# Nanobody substitutions against a bacterial plasmid stabilization protein

A phenylalanine on a strand near the N-terminus is the only aromatic residue at this site on the target, a bacterial plasmid stabilization protein. Beside that strand, helices present a mixture of aliphatic, polar and acidic side chains.

Target sequence: MKSIRFLSIASQELIDAATYYDEQAQGLGEKFLNRVQSAVAQLEVQPEVWPLINSNIHRMLIRQFPFALLYRIEENEVIVLAVMHLKREPKYWVNRCQ

Starting nanobody: EVQLVESGGGLVQAGGSLRLSCAASGSDFNILRSRWYRQAPGKQRELVASILFTGTTRYVDSVKGRFTISRDNAENTLYLQMNSLKPEDTAVYYCWDLVIGGYLKDYWGQGTQVTVSS

The predicted pose of the binder on its target:
């Protein structure tokens, strides 16, 4: 199993999205966090199974929300670069791939 | 790594009050969601109350109006104010936090005993 590490900007995107959904409806922020937590658990076990969107970045859709985790796989861990809204500019995150 | 330490449990007569505390310690973390669970002897652990980092709270029906979950964000301390206690509230109470601090992980406290005598 690999550890799943979030860049601090990706952690902030998670917090911002959960805040947004909590403002939209009671329980929706919690539901969003549950879906992200489930996605992270799947990445810990089999990070290779979700599609590449370029040479080394994968995209995993978050169930029932218009968000995805964008991540790369490293030797000892998985690095989540973004918690991305699917309608956002498709490559806004590319400067995070350093 | 985050550590959770509960305190404030004890013996109280029915109709009384207790305040439980759960201090979270560690470095460079944000708590996204906190909960109190309880487990009575011979029963499964059950949710009591939940609070999101936004302040939104939820309670199980059996404690609504009697228990209040709250959080001091400056001290990273979760509280459960328990009023009008009943013998059926007797249980070990556990705090639980979902945390983001580079990793998205949940943590459990060790538990604190609450005993309500009739």
């Amino acid at each position: 199993m690999k550890s799943i590490r979030f860049l601090s900007i990706a952690s902030q995107e998670l917090i911002d999205a959960a805040t947004y959904y909590d403002e939209q409806a009671q329980g929706l922020g919690e539901k969003f966090l549950n879906r992200v937590q489930s996605a992270v658990a799947q990445l810990e076990v089999q990070p290779e199974v979700w599609p590449l969107i370029n040479s080394n970045i994968h995209r995993m859709l978050i169930r029932q929300f218009p968000f995805a985790l964008l991540y790369r796989i490293e030797e000892n861990e998985v690095i989540v670069l973004a918690v991305m809204h699917l309608k956002r500019e498709p490559k806004y995150w590319v400067n995070r791939c350093q | 790594e985050v550590q959770l330490v509960e305190s404030g449990g004890g013996l109280v007569q029915a109709g009384g009050s207790l305040r439980l505390s759960c201090a979270a310690s560690g470095s460079d973390f944000n708590i996204l969601r906190s909960r109190w669970y309880r487990q009575a002897p011979g029963k499964q652990r059950e949710l009591v109350a939940s609070i999101l980092f936004t302040g939104t709270t939820r309670y199980v029906d059996s404690v609504k109006g009697r228990f209040t979950i709250s959080r001091d964000n400056a001290e990273n301390t979760l509280y459960l104010q328990m009023n009008s206690l009943k013998p059926e509230d007797t249980a070990v109470y556990y705090c639980w936090d979902l945390v983001i601090g580079g990793y998205l992980k949940d943590y459990w406290g060790q538990g604190t005993q609450v005993t309500v005598s009739s």

All structures and binding effects described here come from computation, not experiment. Residues are numbered sequentially along each chain, without an antibody scheme.

At the start, the binder's CDR3 lies along the strand carrying target Phe6, while CDR1 and CDR2 face the helices. Each mutant is compared with the parent sequence, meaning the best design up to that point.

## 1. R35S

Predicted affinity increases with R35S in CDR1. Binder Arg35 forms a salt bridge with target Glu30, whereas the small serine makes no lasting contact, and binder Asn30 also loses its contact with target Ile15. These losses do not explain the gain. Ser35 is carried forward.

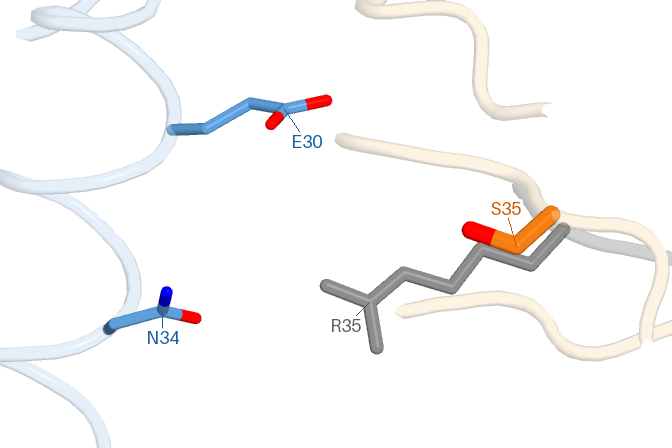
R35S is shown with the old side chain in gray, the new one in orange, and target Glu30 and Asn34 in blue. The close-ups each come from a single predicted structure, whose polar contacts are dashed; a bond that most other predictions lack is treated as absent in the text.

## 2. L98F

The CDR3 substitution L98F is predicted to be damaging. Phenylalanine meets target Leu33 and Gln37 just as leucine does, but binder Leu104 loses contact with Gln37. The ring may fit this space less well and disturb its neighbour. Leu98 stays.

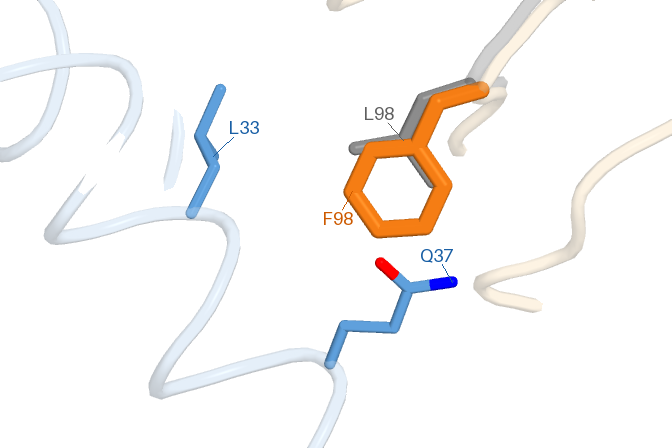
L98F appears beside target Leu33 and Gln37.

## 3. L32I

With L32I in CDR1, predicted affinity is lower. Leucine spans target Ile15 and Leu33, while isoleucine reaches only Leu33, and binder Leu52 comes away from target Glu30. Branching closer to the backbone probably suits this hydrophobic patch less well, so the parent sequence is unchanged.

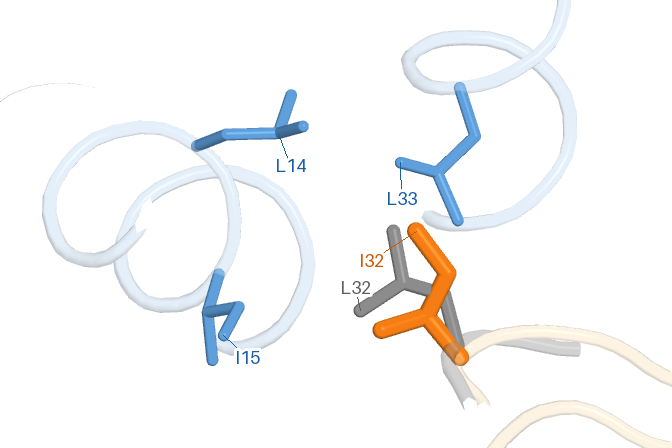
L32I is drawn with target Leu14, Ile15 and Leu33.

## 4. I100Y

The CDR3 mutant I100Y is expected to be a much weaker binder. Isoleucine rests against target Phe6 and Ser11. Tyrosine adds a hydrogen bond to Ser11 but gives up Phe6, and binder Leu52 and Leu104 lose target Glu30 and Val36, respectively. The new bond apparently cannot repay the lost packing, and Ile100 remains.

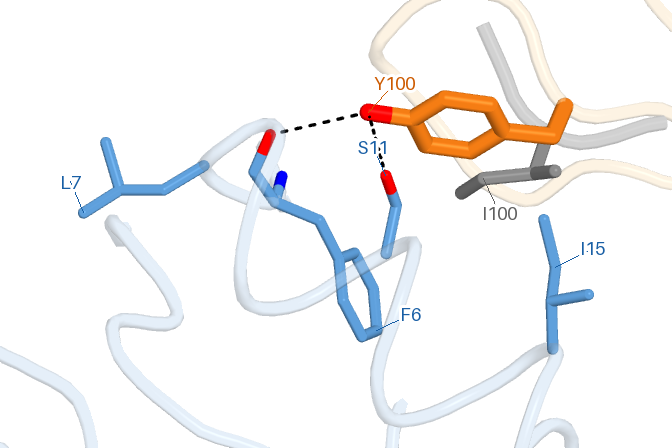
I100Y is shown among target Phe6, Leu7, Ser11 and Ile15.

## 5. K105R

K105R, in CDR3, leaves predicted affinity about the same. In this comparison lysine only grazes target Glu44, and arginine only grazes target Ser3. Keeping the positive charge at a lightly engaged position plausibly changes little. The parent sequence keeps Lys105.

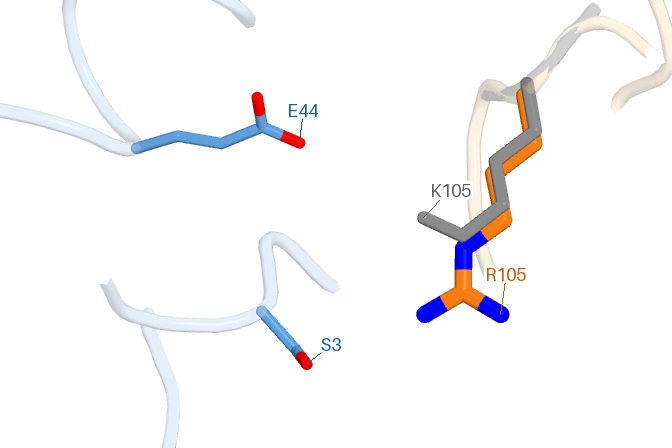
K105R appears with target Ser3 and Glu44.

## 6. L32F

Predicted affinity decreases sharply with L32F in CDR1. The ring retains leucine's contacts with target Ile15 and Leu33 and also reaches Leu14. However, binder Leu52 separates from target Glu30, and binder Leu104 from target Val36, suggesting that extra bulk here unsettles the other loops. Leu32 is retained.

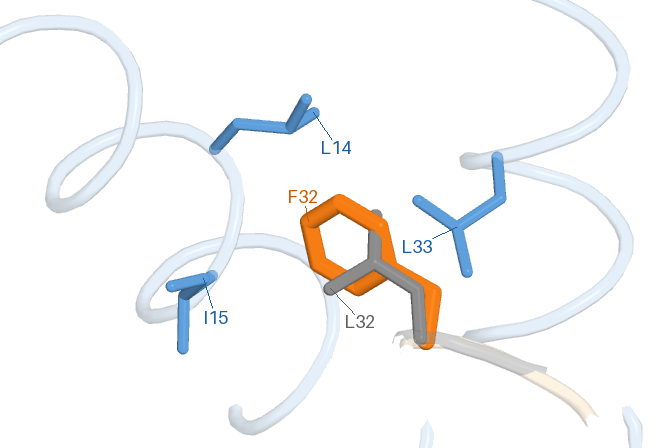
L32F is pictured with target Leu14, Ile15 and Leu33.

## 7. Y103H

Y103H in CDR3 is predicted to be tolerated, with little change either way. Tyrosine lies along target Ser3, Ile4 and Arg5 and hydrogen-bonds to Glu77. Histidine still covers Ile4 and Arg5 but bonds to Ser3 instead, while binder Ile100 gains contact with target Ile15. The Glu77 bond therefore seems replaceable, although Tyr103 stays.

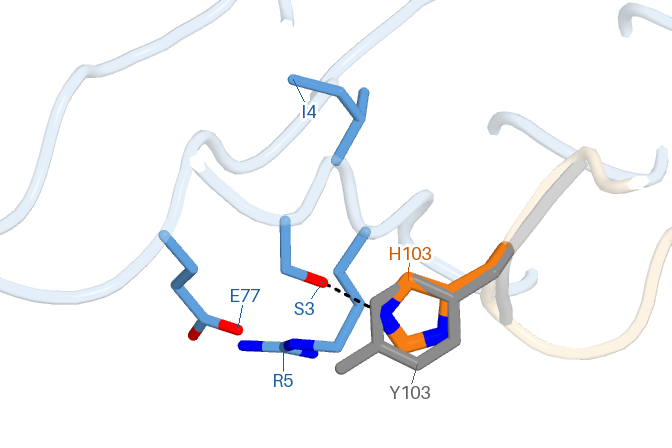
Y103H is shown beside target Ser3, Ile4, Arg5 and Glu77.

## 8. Y103W

At the same position, Y103W lowers predicted affinity and is not adopted. Like histidine, tryptophan loses the bond to target Glu77, forms one to Ser3, and lies against Ile4 and Arg5. Contacts alone thus cannot separate the two mutants. The larger indole may be harder to accommodate along the strand.

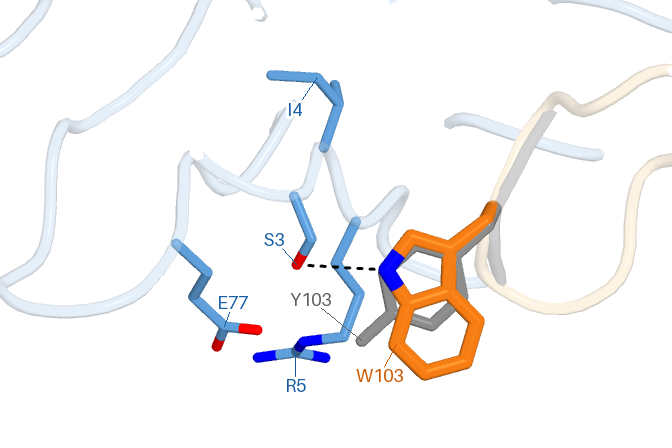
Y103W is drawn with target Ser3, Ile4, Arg5 and Glu77.

## 9. L98I

A weaker binder is expected from L98I in CDR3. Isoleucine keeps leucine's contact with target Gln37 but loses target Leu33. Together with L98F, this suggests that the position depends on leucine's shape as well as its hydrophobicity. The parent sequence stands.

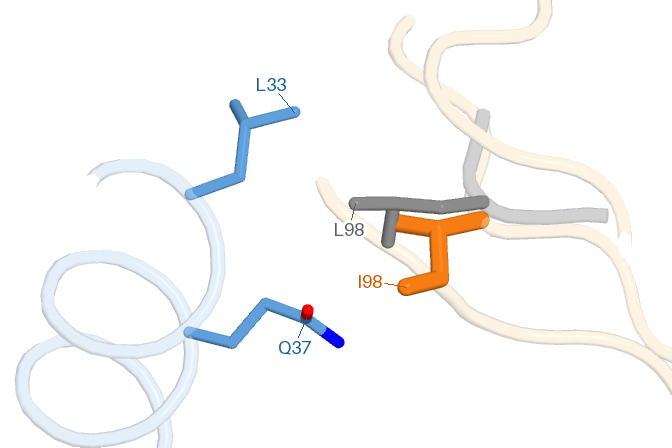
L98I appears next to target Leu33 and Gln37.

## 10. R33L

The CDR1 substitution R33L is predicted to be advantageous. Binder Arg33 leans on target Glu30 and hydrogen-bonds to target Asn34, and leucine keeps only the Glu30 contact. Elsewhere, the backbone of binder Thr57 gains a hydrogen bond to target Gln26, while binder Leu52 leaves Glu30.

A shorter, neutral side chain may cost less to bury and let CDR2 settle differently. R33L joins R35S in the parent sequence.

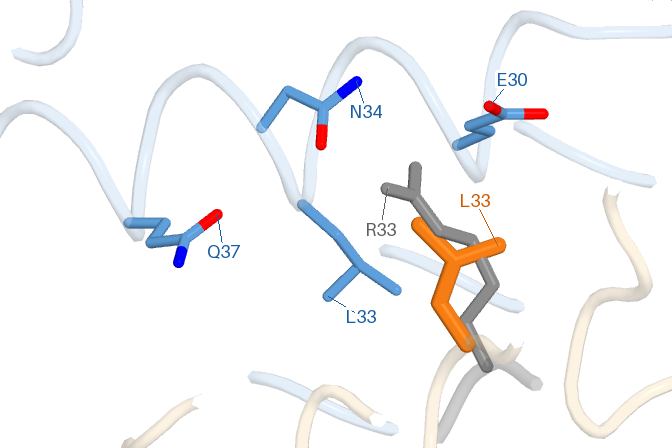
R33L on the binder is shown with target Glu30, Leu33, Asn34 and Gln37.

## 11. F53V

Predicted affinity decreases with F53V in CDR2. Phenylalanine covers target Ile15, Ala18 and Thr19 along a helix, whereas valine merely brushes Thr19. Binder Leu32, Thr54 and Thr56 gain packing against target Leu14, Thr19 and Asp22, respectively, but binder Thr57 loses its bond to target Gln26. These adjustments seem unable to replace the broad ring, and Phe53 stays.

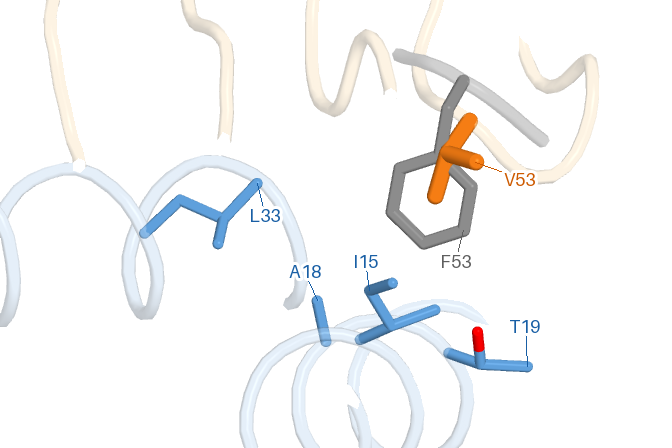
F53V is pictured with target Ile15, Ala18, Thr19 and Leu33.

## 12. R58N

The CDR2 mutant R58N is expected to bind about as well as the parent sequence. Arginine's salt bridge to target Glu30 gives way to a glancing contact from asparagine. The charge pair may contribute little once the cost of shedding water is paid. Arg58 is retained.

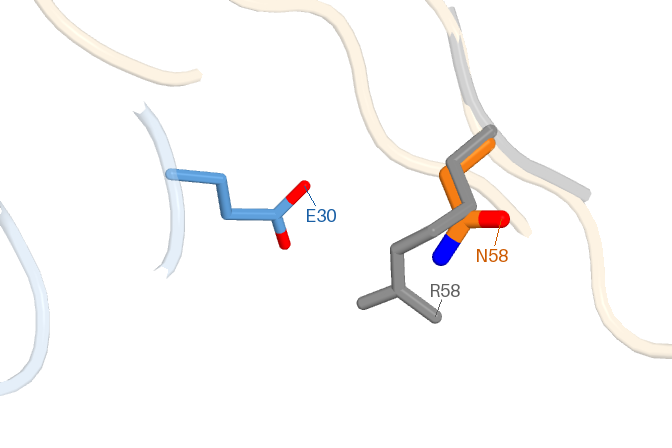
R58N is shown with target Glu30.

## 13. T56S

Predicted affinity is essentially unchanged by T56S in CDR2. Both threonine and serine hydrogen-bond to target Asp22, so threonine's extra methyl group appears unimportant. The substitution is not carried forward.

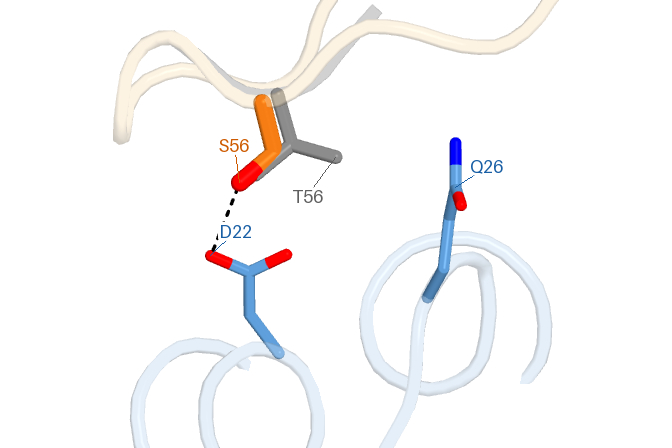
T56S appears with target Asp22 and Gln26.

## 14. D106I

D106I, in CDR3, is predicted to be tolerated without a clear benefit. Aspartate scarcely reaches target Gln37, while isoleucine sits against it. Nonpolar contact with this polar side chain may simply be worth little, and Asp106 remains.

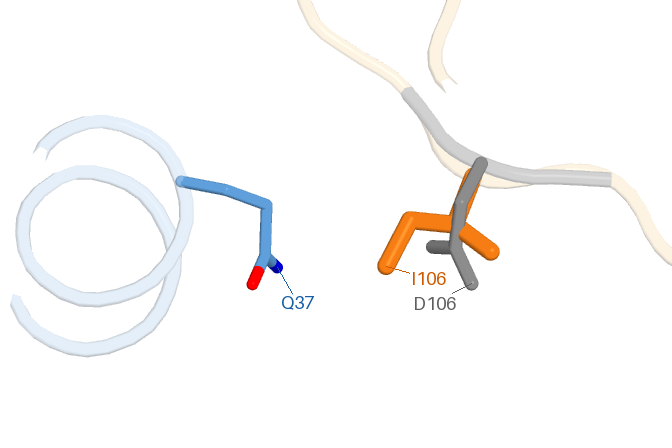
D106I is drawn beside target Gln37.

## 15. L32D

L32D in CDR1 is predicted to be severely damaging. Leucine lies against target Ile15 and Leu33, but the mutant cannot be placed reliably on the target, so its contacts are unknown. A carboxylate is probably costly to bury among these aliphatic residues. Leu32 stays.

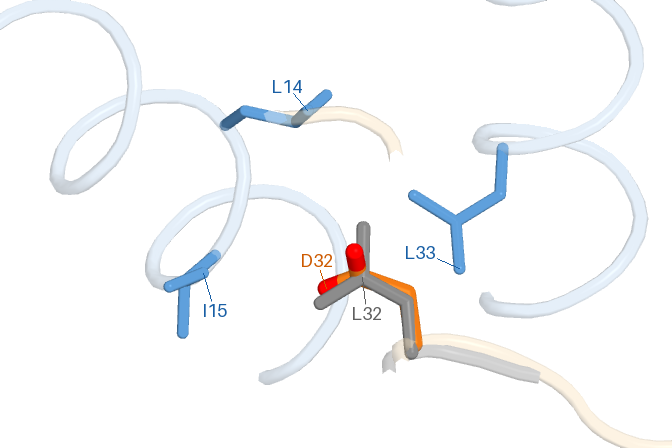
L32D is overlaid on the parent sequence's pose, with target Leu14, Ile15 and Leu33.

## 16. L104R

Predicted affinity is far lower for L104R in CDR3. Leucine nestles among target Phe6, Leu14 and Val36, whereas arginine only skims target Glu44. The backbone bond between binder Gly102 and target Phe6 disappears, as does the contact between binder Tyr103 and target Ile4, although binder Leu32 gains target Leu14. Leu104 likely anchors the loop against the strand, and it is kept.

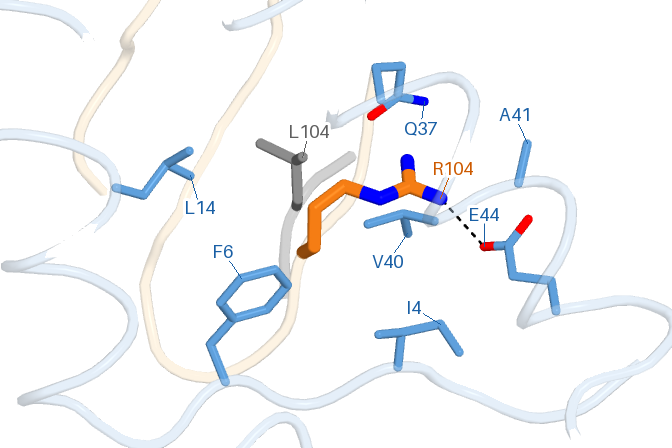
L104R is shown among target residues including Ile4, Phe6, Leu14 and Glu44.

## 17. G102D

With G102D in CDR3, predicted affinity holds about level. Aspartate preserves glycine's main-chain hydrogen bond to the backbone of target Phe6 and adds contact with target Arg5. That bond needs no particular side chain, which may explain the tolerance. The parent sequence keeps Gly102.

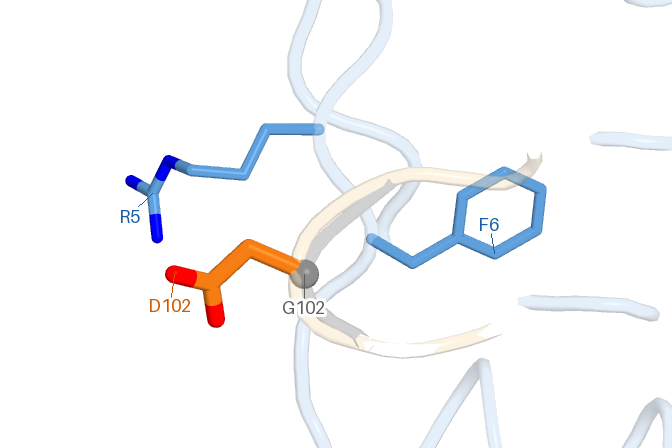
G102D appears beside target Arg5 and Phe6.

## The resulting design

The best design carries R35S and R33L, and its predicted affinity is higher than that of the starting nanobody.

Final sequence: EVQLVESGGGLVQAGGSLRLSCAASGSDFNILLSSWYRQAPGKQRELVASILFTGTTRYVDSVKGRFTISRDNAENTLYLQMNSLKPEDTAVYYCWDLVIGGYLKDYWGQGTQVTVSS

Its interface is modelled with confidence. In this model, binder Ser50 hydrogen-bonds to target Glu30, and binder Lys105 forms a salt bridge with target Glu44, a pair that is only marginally in contact in the K105R comparison.

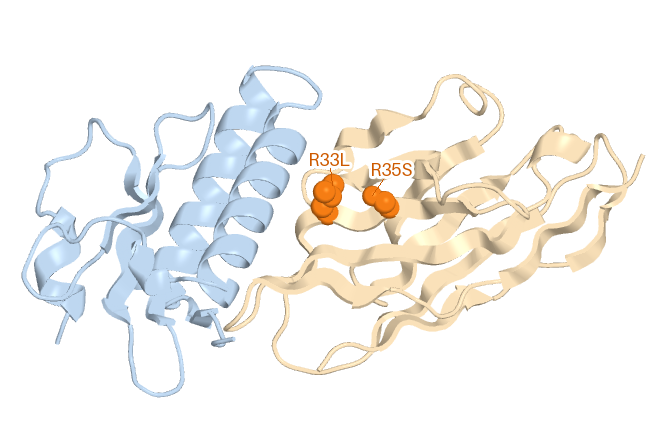
The whole final complex is shown with the target in pale blue, the binder in pale orange, and the side chains changed by R35S and R33L as orange spheres.

## What this target wants from a binder

The predictions favor closely fitted hydrophobic side chains. Binder Leu32 belongs against target Ile15 and Leu33, binder Leu104 among target Phe6, Leu14 and Val36, and binder Ile100 against target Phe6 and Ser11. The largest predicted losses occur at these positions. Binder Leu98 and the ring of Phe53 are also preferred over the alternatives tried.

Near target Glu30, the predictions favor leucine at binder position 33 and serine at 35 over arginine, while position 58 does about as well without its salt bridge. The backbone bond from binder position 102 to target Phe6 and the hydroxyl at binder position 56 facing target Asp22 both persist in tolerated mutants, and seem sensible to preserve. Binder position 103 accepts tyrosine or histidine, and 105 and 106 show some freedom.

The changes to avoid, on these predictions, are charge at binder positions 32 and 104, aromatic bulk at 32, 98 and 100, isoleucine in place of leucine at 32 or 98, tryptophan at 103, and a small side chain at 53.